A single tyrosine stands out among the small, aliphatic and charged side chains of the target site, a patch of helix, strand and loop on a bacterial aspartate kinase. The structures and binding effects described here were computed by a model, so experiments might show something different.

Target sequence: MLPEEVAPVAEERVSFERERGVSAIVVSPEVAYLFVRVPHPVEVPLQRLAILGTLQEAGISIFLIKLQRLGLSFGVQATDMERTRAVLERAGFQVTVKPHRVMVSVFAQNMRELHGVLARIAEIMYESGTAIEQISDAHDRVTCLIEASKAPQVVARLRRAFRLRERAIRWQAQQPTTAR

Starting minibinder, 67 residues: MEELKEKIRELLKSKGYSDEDIEIIVDSAMENMYEGLEAYFLSAEFDDKLILFRYDKKTKIAEIIEQ

In silico complex, binder last:
């Protein structure tokens, strides 16, 4: 166990840690991450379109979409996991499911101008024994897909590393499943 | 830091990256580095993917953090 290096932090009344850039950590409700394999190695783009069409017809929302050589990966809300698997398997696709994941998002106003934030996040995940199963970044955030069971420790380490107050940490609740 | 860059190049070459792609990845990684107590951690963007590296200060071994 090694102490984490701490970035400089201003002690004055700073609600958003603007000088350091990182302002918030948000943890999603539980999600599942799926890999859907196409049945044939030819015309894969058309088969990916068929996967997407099947999901659209079923009214299933997906996110964190990644094109795979022989398929498509994406996340769904935990409450949609079994229905998504069933619909896709009925349509003839092989589906691999990783349940019990969450998305941990680290926010900053100008994320891409903050040197070392992604690398610091990677260090924290590595030292926590936490696999980053997907990662994405944007101008204002970095989002990591991890096992839900690892989230409390990871978030605590991230909070310390970026010197965030507890109110900068938000744990989103699972929304009731009321479709419109 | 030249030794770290060279170790990352060697690692990427062993993974089948072209020399041109290696330099893009290395440049990105060096802009996104964090020095930890026992290792450097780096992230690089390439082809819409993130590649994460760990470079151990004692052993001088670079590895890709898979996942």
């Amino acid at each position: 166990m090694l102490p984490e290096e701490v970035a400089p932090v201003a002690e004055e009344r700073v609600s958003f840690e603007r000088e350091r850039g990182v302002s918030a950590i948000v943890v999603s409700p539980e999600v599942a991450y799926l890999f859907v394999r196409v049945p044939h190695p030819v015309e894969v783009p058309l088969q990916r379109l068929a996967i997407l069409g099947t999901l659209q017809e079923a009214g299933i929302s997906i996110f964190l979409i990644k094109l795979q050589r022989l398929g498509l990966s994406f996340g769904v809300q935990a409450t949609d996991m079994e229905r998504t698997r069933a619909v896709l398997e009925r349509a003839g696709f092989q589906v691999t499911v990783k349940p019990h994941r969450v998305m941990v998002s680290v926010f900053a106003q100008n994320m891409r101008e903050l040197h070392g934030v992604l690398a610091r996040i990677a260090e924290i995940m590595y030292e926590s024994g936490t696999a980053i199963e997907q990662i994405s970044d944007a101008h204002d955030r970095v989002t990591c897909l991890i096992e839900a069971s690892k989230a409390p420790q990871v978030v605590a380490r991230l909070r310390r590393a970026f010197r965030l107050r507890e109110r900068a940490i938000r744990w989103q609740a699972q929304q009731p499943t009321t479709a419109r | 830091m030249e030794e770290l860059k060279e170790k990352i190049r060697e690692l990427l070459k062993s993974k089948g990256y072209s020399d041109e792609d290696i330099e893009i990845i290395v440049d990105s990684a060096m802009e996104n580095m964090y020095e930890g107590l026992e290792a450097y951690f780096l992230s690089a963007e390439f082809d819409d993917k993130l590649i994460l590296f760990r470079y151990d200060k004692k052993t001088k071994i670079a590895e890709i953090i898979e996942q």

Each mutant was made from the best design at that point, called the template, and compared with it.

## Mutant 1: L37M

Adding L37M to the binder was predicted to make binding essentially no different. The substitution exchanged one hydrophobic loop residue for a more flexible one. Neither version could be placed reliably on the target, and the starting design remained the template.

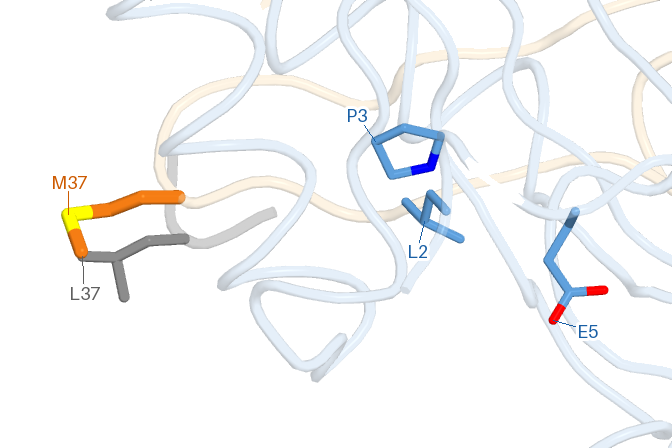
Binder substitution L37M with target L2, P3 and E5, showing the old side chain in gray, the new one in orange and target residues in blue. In every panel, a dashed line is a polar contact in that particular model; the description keeps to bonds found in a majority of the models.

## Mutant 2: F41N

Where F41N was made, predicted affinity slipped. An aromatic ring on the binder's second strand became a small polar amide. With no dependable pose before or after, contacts could not explain the decline, and F41 stayed.

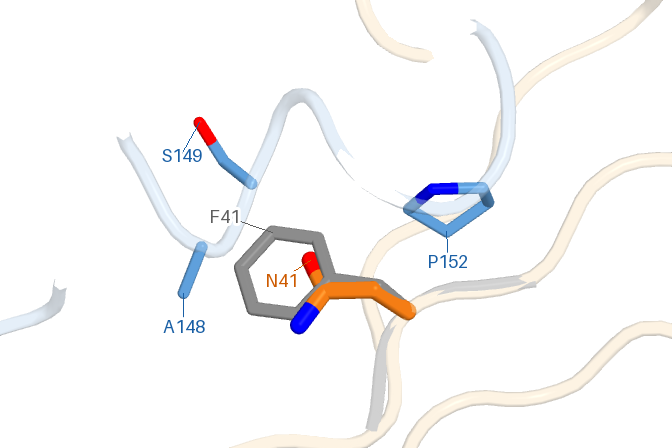
F41N with target A148, S149 and P152, the old binder laid onto the new pose.

## Mutant 3: Y34H

The Y34H mutant was predicted to bind more tightly than the template. The binder now took a well-defined position, with H34 on its first strand resting against A119, R120 and E123 of the target helix and hydrogen bonding to E123. The compact imidazole probably offered that carboxylate a donor at a distance the longer tyrosine could not match. Y34H was carried forward.

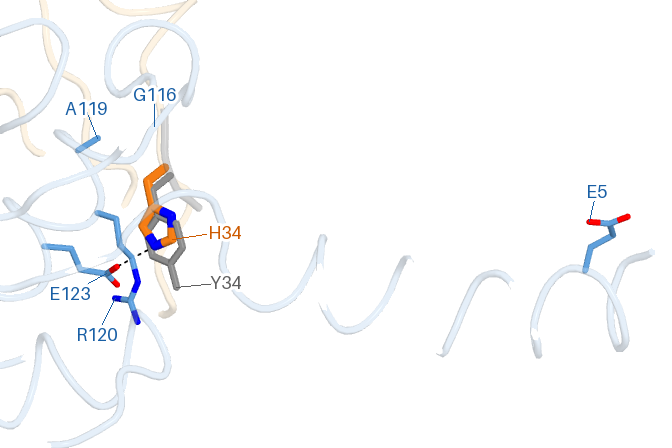
Y34H with target G116, A119, R120 and E123.

## Mutant 4: D48G

Introducing D48G was expected to weaken binding. D48 lay in a binder loop and had no lasting contact with the target, yet the glycine mutant had no reliable pose. Extra loop flexibility may have been responsible, though the contacts gave no explanation. D48 was retained.

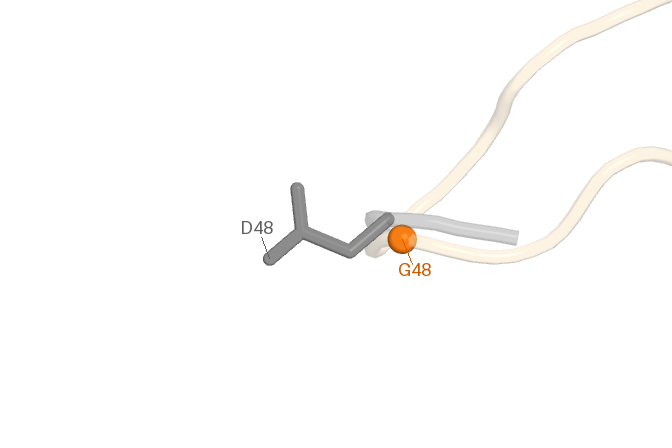
D48G laid onto the template's pose, with no target residue close enough to draw.

## Mutant 5: H34Q

With H34Q, computed affinity fell sharply. H34 had packed against target A119, R120 and E123 and hydrogen bonded to E123, whereas glutamine left the binder's placement uncertain. Glutamine and tyrosine can both donate hydrogen bonds, so histidine's particular size and shape seemed to matter too. The template kept H34.

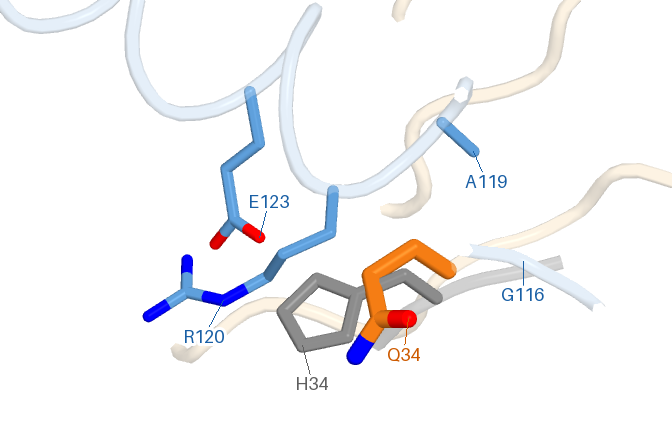
H34Q with target G116, A119, R120 and E123.

## Mutant 6: F41H

The F41H mutant was modelled as a far looser binder than the template. In the template, F41 covered A119, A122, E123 and Y126 on the target helix. Histidine gave no settled pose, perhaps because a smaller, more polar ring was a poor partner for the alanine methyl groups and the tyrosine. It was not kept.

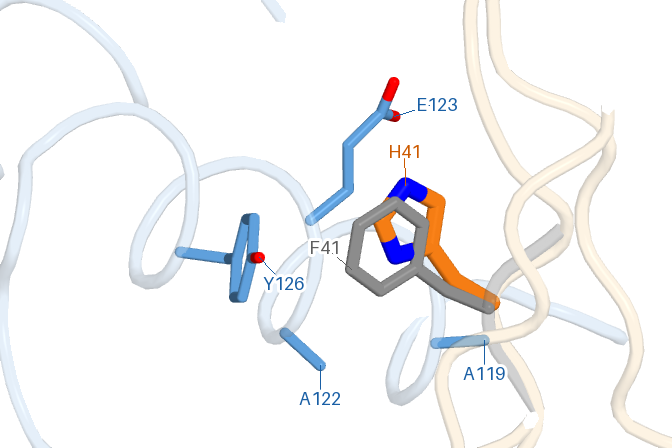
F41H laid onto the template's pose, with target A119, A122, E123 and Y126.

## Mutant 7: F41K

Adding F41K was predicted to make binding much weaker. Lysine might in principle have paired with target E123, but the ring's packing along the helix gave way to an uncertain pose. As with asparagine and histidine, the result suggested a need for a broad, largely nonpolar face here. The template was unchanged.

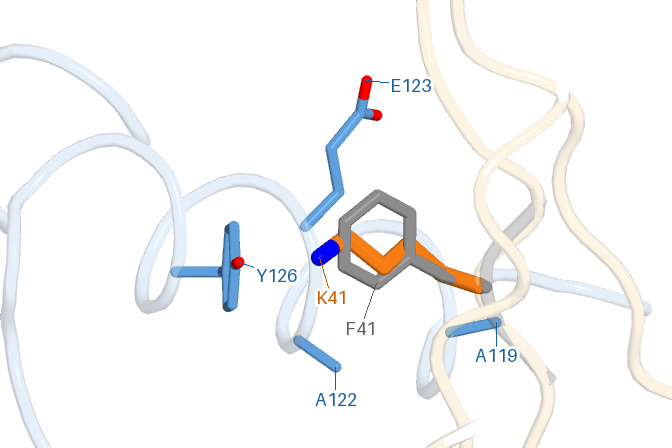
F41K laid onto the template's pose, with target A119, A122, E123 and Y126.

## Mutant 8: D48E

Where D48E was made, modelled affinity dropped. The loop aspartate had no steady partner on the target, and lengthening it left no trustworthy pose even though the charge was preserved. Taken with D48G, this hinted that aspartate helped shape the binder's own loop. D48 stayed.

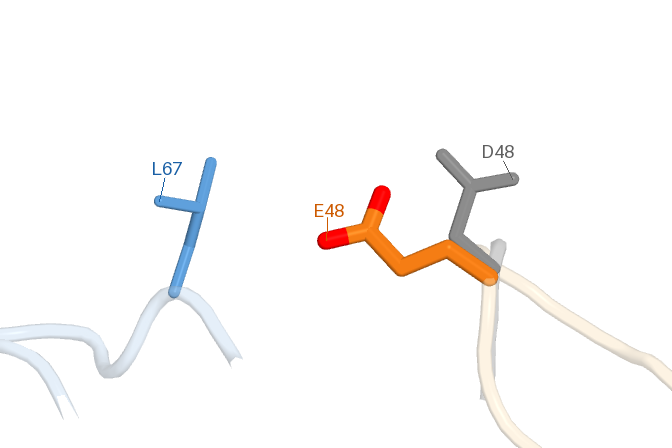
D48E laid onto the template's pose, with target L67.

## Mutant 9: F41Y

Predictions made the F41Y mutant a tighter binder than the template. Y41 kept the packing against target A119, A122, E123 and Y126, and binder E63 gained a hydrogen bond to target Y126. Tyrosine preserved the six-membered ring while adding a hydroxyl, which plausibly suited the polar edge of this patch. F41Y joined the template.

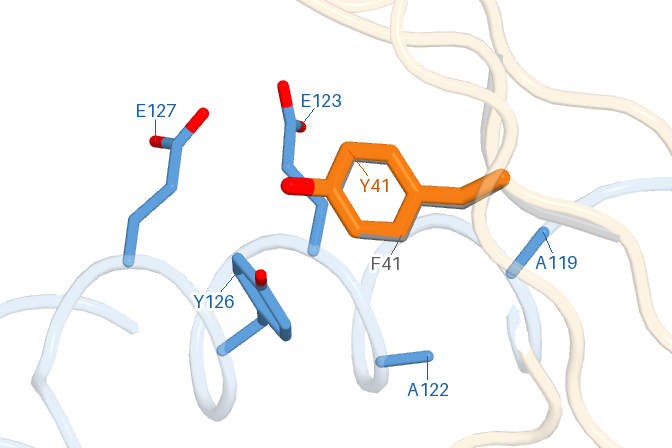
F41Y with target A119, A122, E123, Y126 and E127.

## Mutant 10: L50F

Putting L50F into this template was expected to weaken binding greatly. L50, on the binder's third strand, had touched target L118, I135, S136 and D137, while the phenylalanine mutant could not be docked with confidence. The larger, stiffer side chain may have lacked room in these surroundings, and the mutant was set aside.

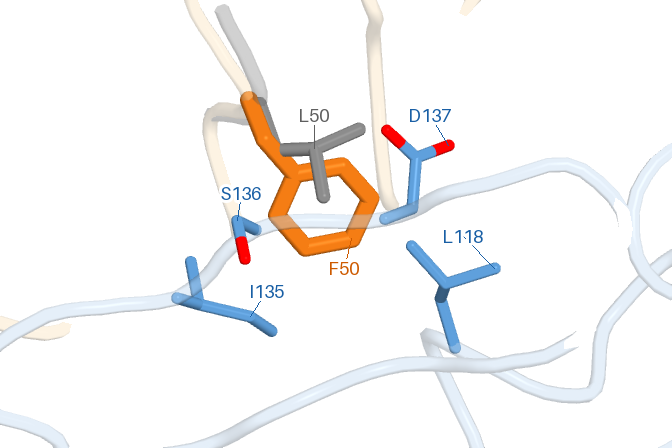
L50F laid onto the template's pose, with target L118, I135, S136 and D137.

## Mutant 11: S43A

With S43A, predicted affinity climbed steeply. Serine and alanine both met target L118 from the binder's second strand, but removing the hydroxyl probably gave that leucine a more compatible, nonpolar neighbour. Binder N32 also gained contact with target G116 and a hydrogen bond to the backbone of A119, consistent with closer seating. S43A was carried forward.

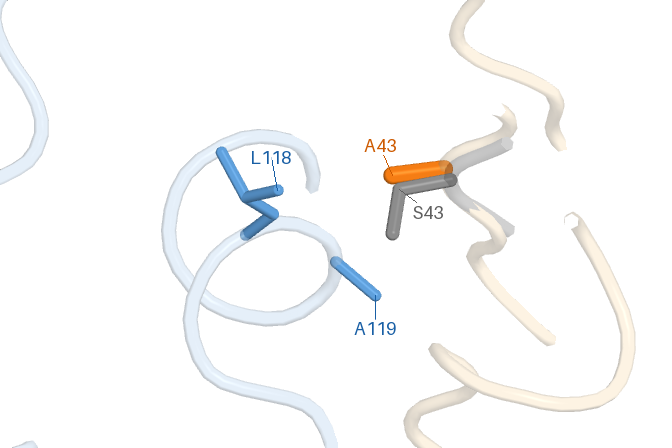
S43A with target L118 and A119.

## Mutant 12: I65V

The I65V mutant was computed to bind far more loosely than the template. This binder loop residue still touched target Y126 after being shortened. Elsewhere, however, binder N32 lost its contacts with target G116 and A119, and binder Y41 lost a hydrogen bond that it made to target E127 in the template. The missing methyl group may have let the whole binder shift. I65 was retained.

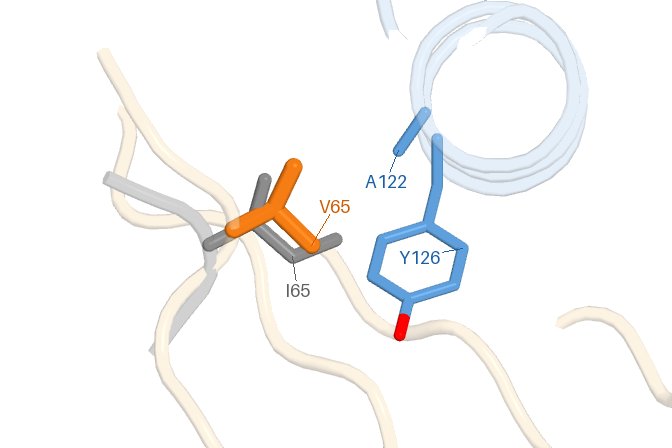
I65V with target A122 and Y126.

## Mutant 13: L50F

Adding L50F to the template that now carried A43 was predicted to tighten binding. F50 lay against target L118, I135 and D137, without leucine's contact to S136. Binder L52 gained contact with target L118 and binder Q67 with target I132, although the hydrogen bond from binder Y41 to target E127 was lost.

Only S43A separated this design from mutant 10, so the ring's benefit depended on that substitution. Positions 43 and 50 both touched target L118, and alanine perhaps made room for the ring or steadied the pose enough to accept it. L50F was kept.

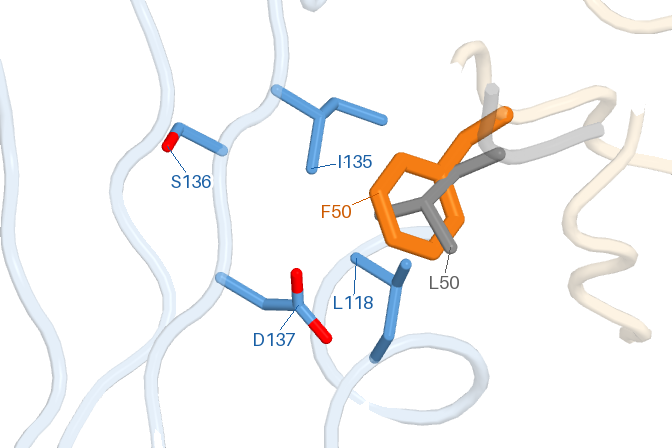
L50F with target L118, I135, S136 and D137.

## Mutant 14: F50K

Where F50K was made, computed affinity declined. K50 still reached target L118 and I135 and formed a salt bridge with D137, while binder Q67 lost touch with target I132. The charge pair apparently did not repay the loss of the ring's nonpolar surface, and F50 stayed.

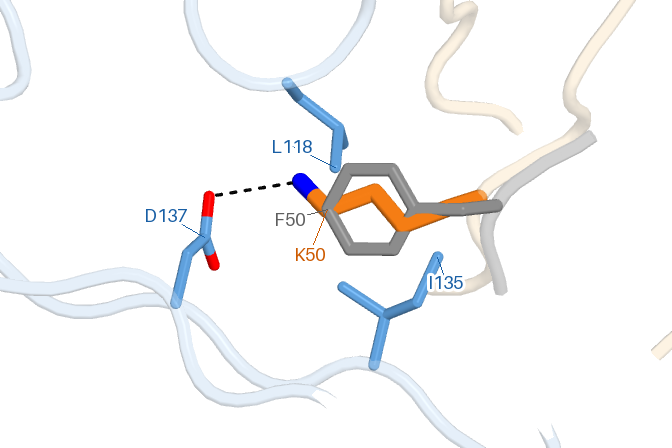
F50K with target L118, I135 and D137.

## Mutant 15: E66P

The E66P mutant was predicted to bind about as well as the template. Both glutamate and proline only grazed target A131 from the binder's C-terminal tail, which probably explained why losing a charge and stiffening the backbone mattered so little. The substitution was not carried forward.

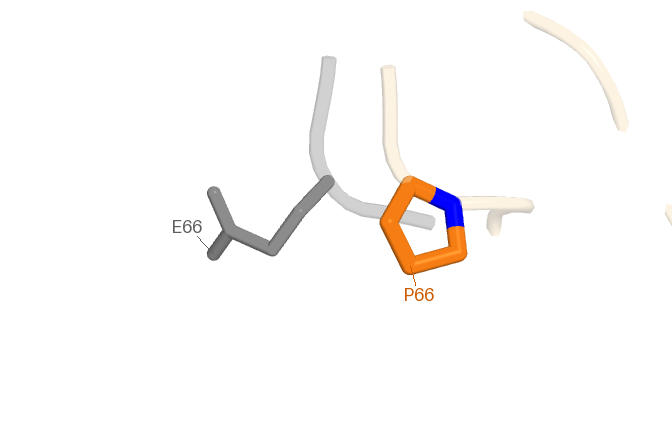
E66P, with no target residue close enough to draw.

## The best design and what the target favored

The best design overall carried Y34H, F41Y, S43A and L50F. It had a confidently modelled interface and was predicted to bind far better than the start.

Final sequence: MEELKEKIRELLKSKGYSDEDIEIIVDSAMENMHEGLEAYYLAAEFDDKFILFRYDKKTKIAEIIEQ

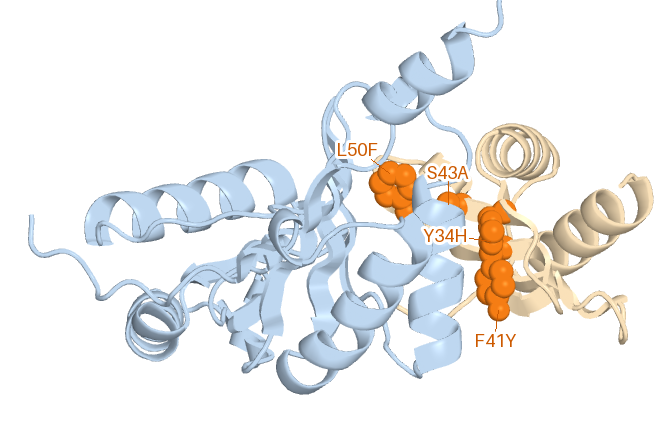
The final complex, with the target in pale blue, the binder in pale orange and side chains that differ from the start as orange spheres.

Along the target helix, the predictions favored histidine at binder position 34, hydrogen bonded to target E123, and a large aromatic ring at 41 over target A119, A122 and Y126, with tyrosine ahead of phenylalanine. Around target L118 and I135 they favored nonpolar side chains: alanine at 43 and, once that was present, phenylalanine at 50. Beside target Y126, isoleucine at 65 did much better than valine.

Several binder residues contributed contacts but were never varied. N32 hydrogen bonded to the target backbone at G116 and A119, L52 joined the nonpolar cluster, R54 and E63 lay against target Y126, and Q67 met target I132. Binder E45 sat near the like-charged target D137, a possible repulsion that went untested.

The predictions disfavored glutamine or tyrosine at 34, smaller polar or positively charged residues at 41, serine at 43, and trading the ring at 50 for a salt bridge. They also favored keeping D48 over glycine or glutamate, even though it made no steady contact with the target.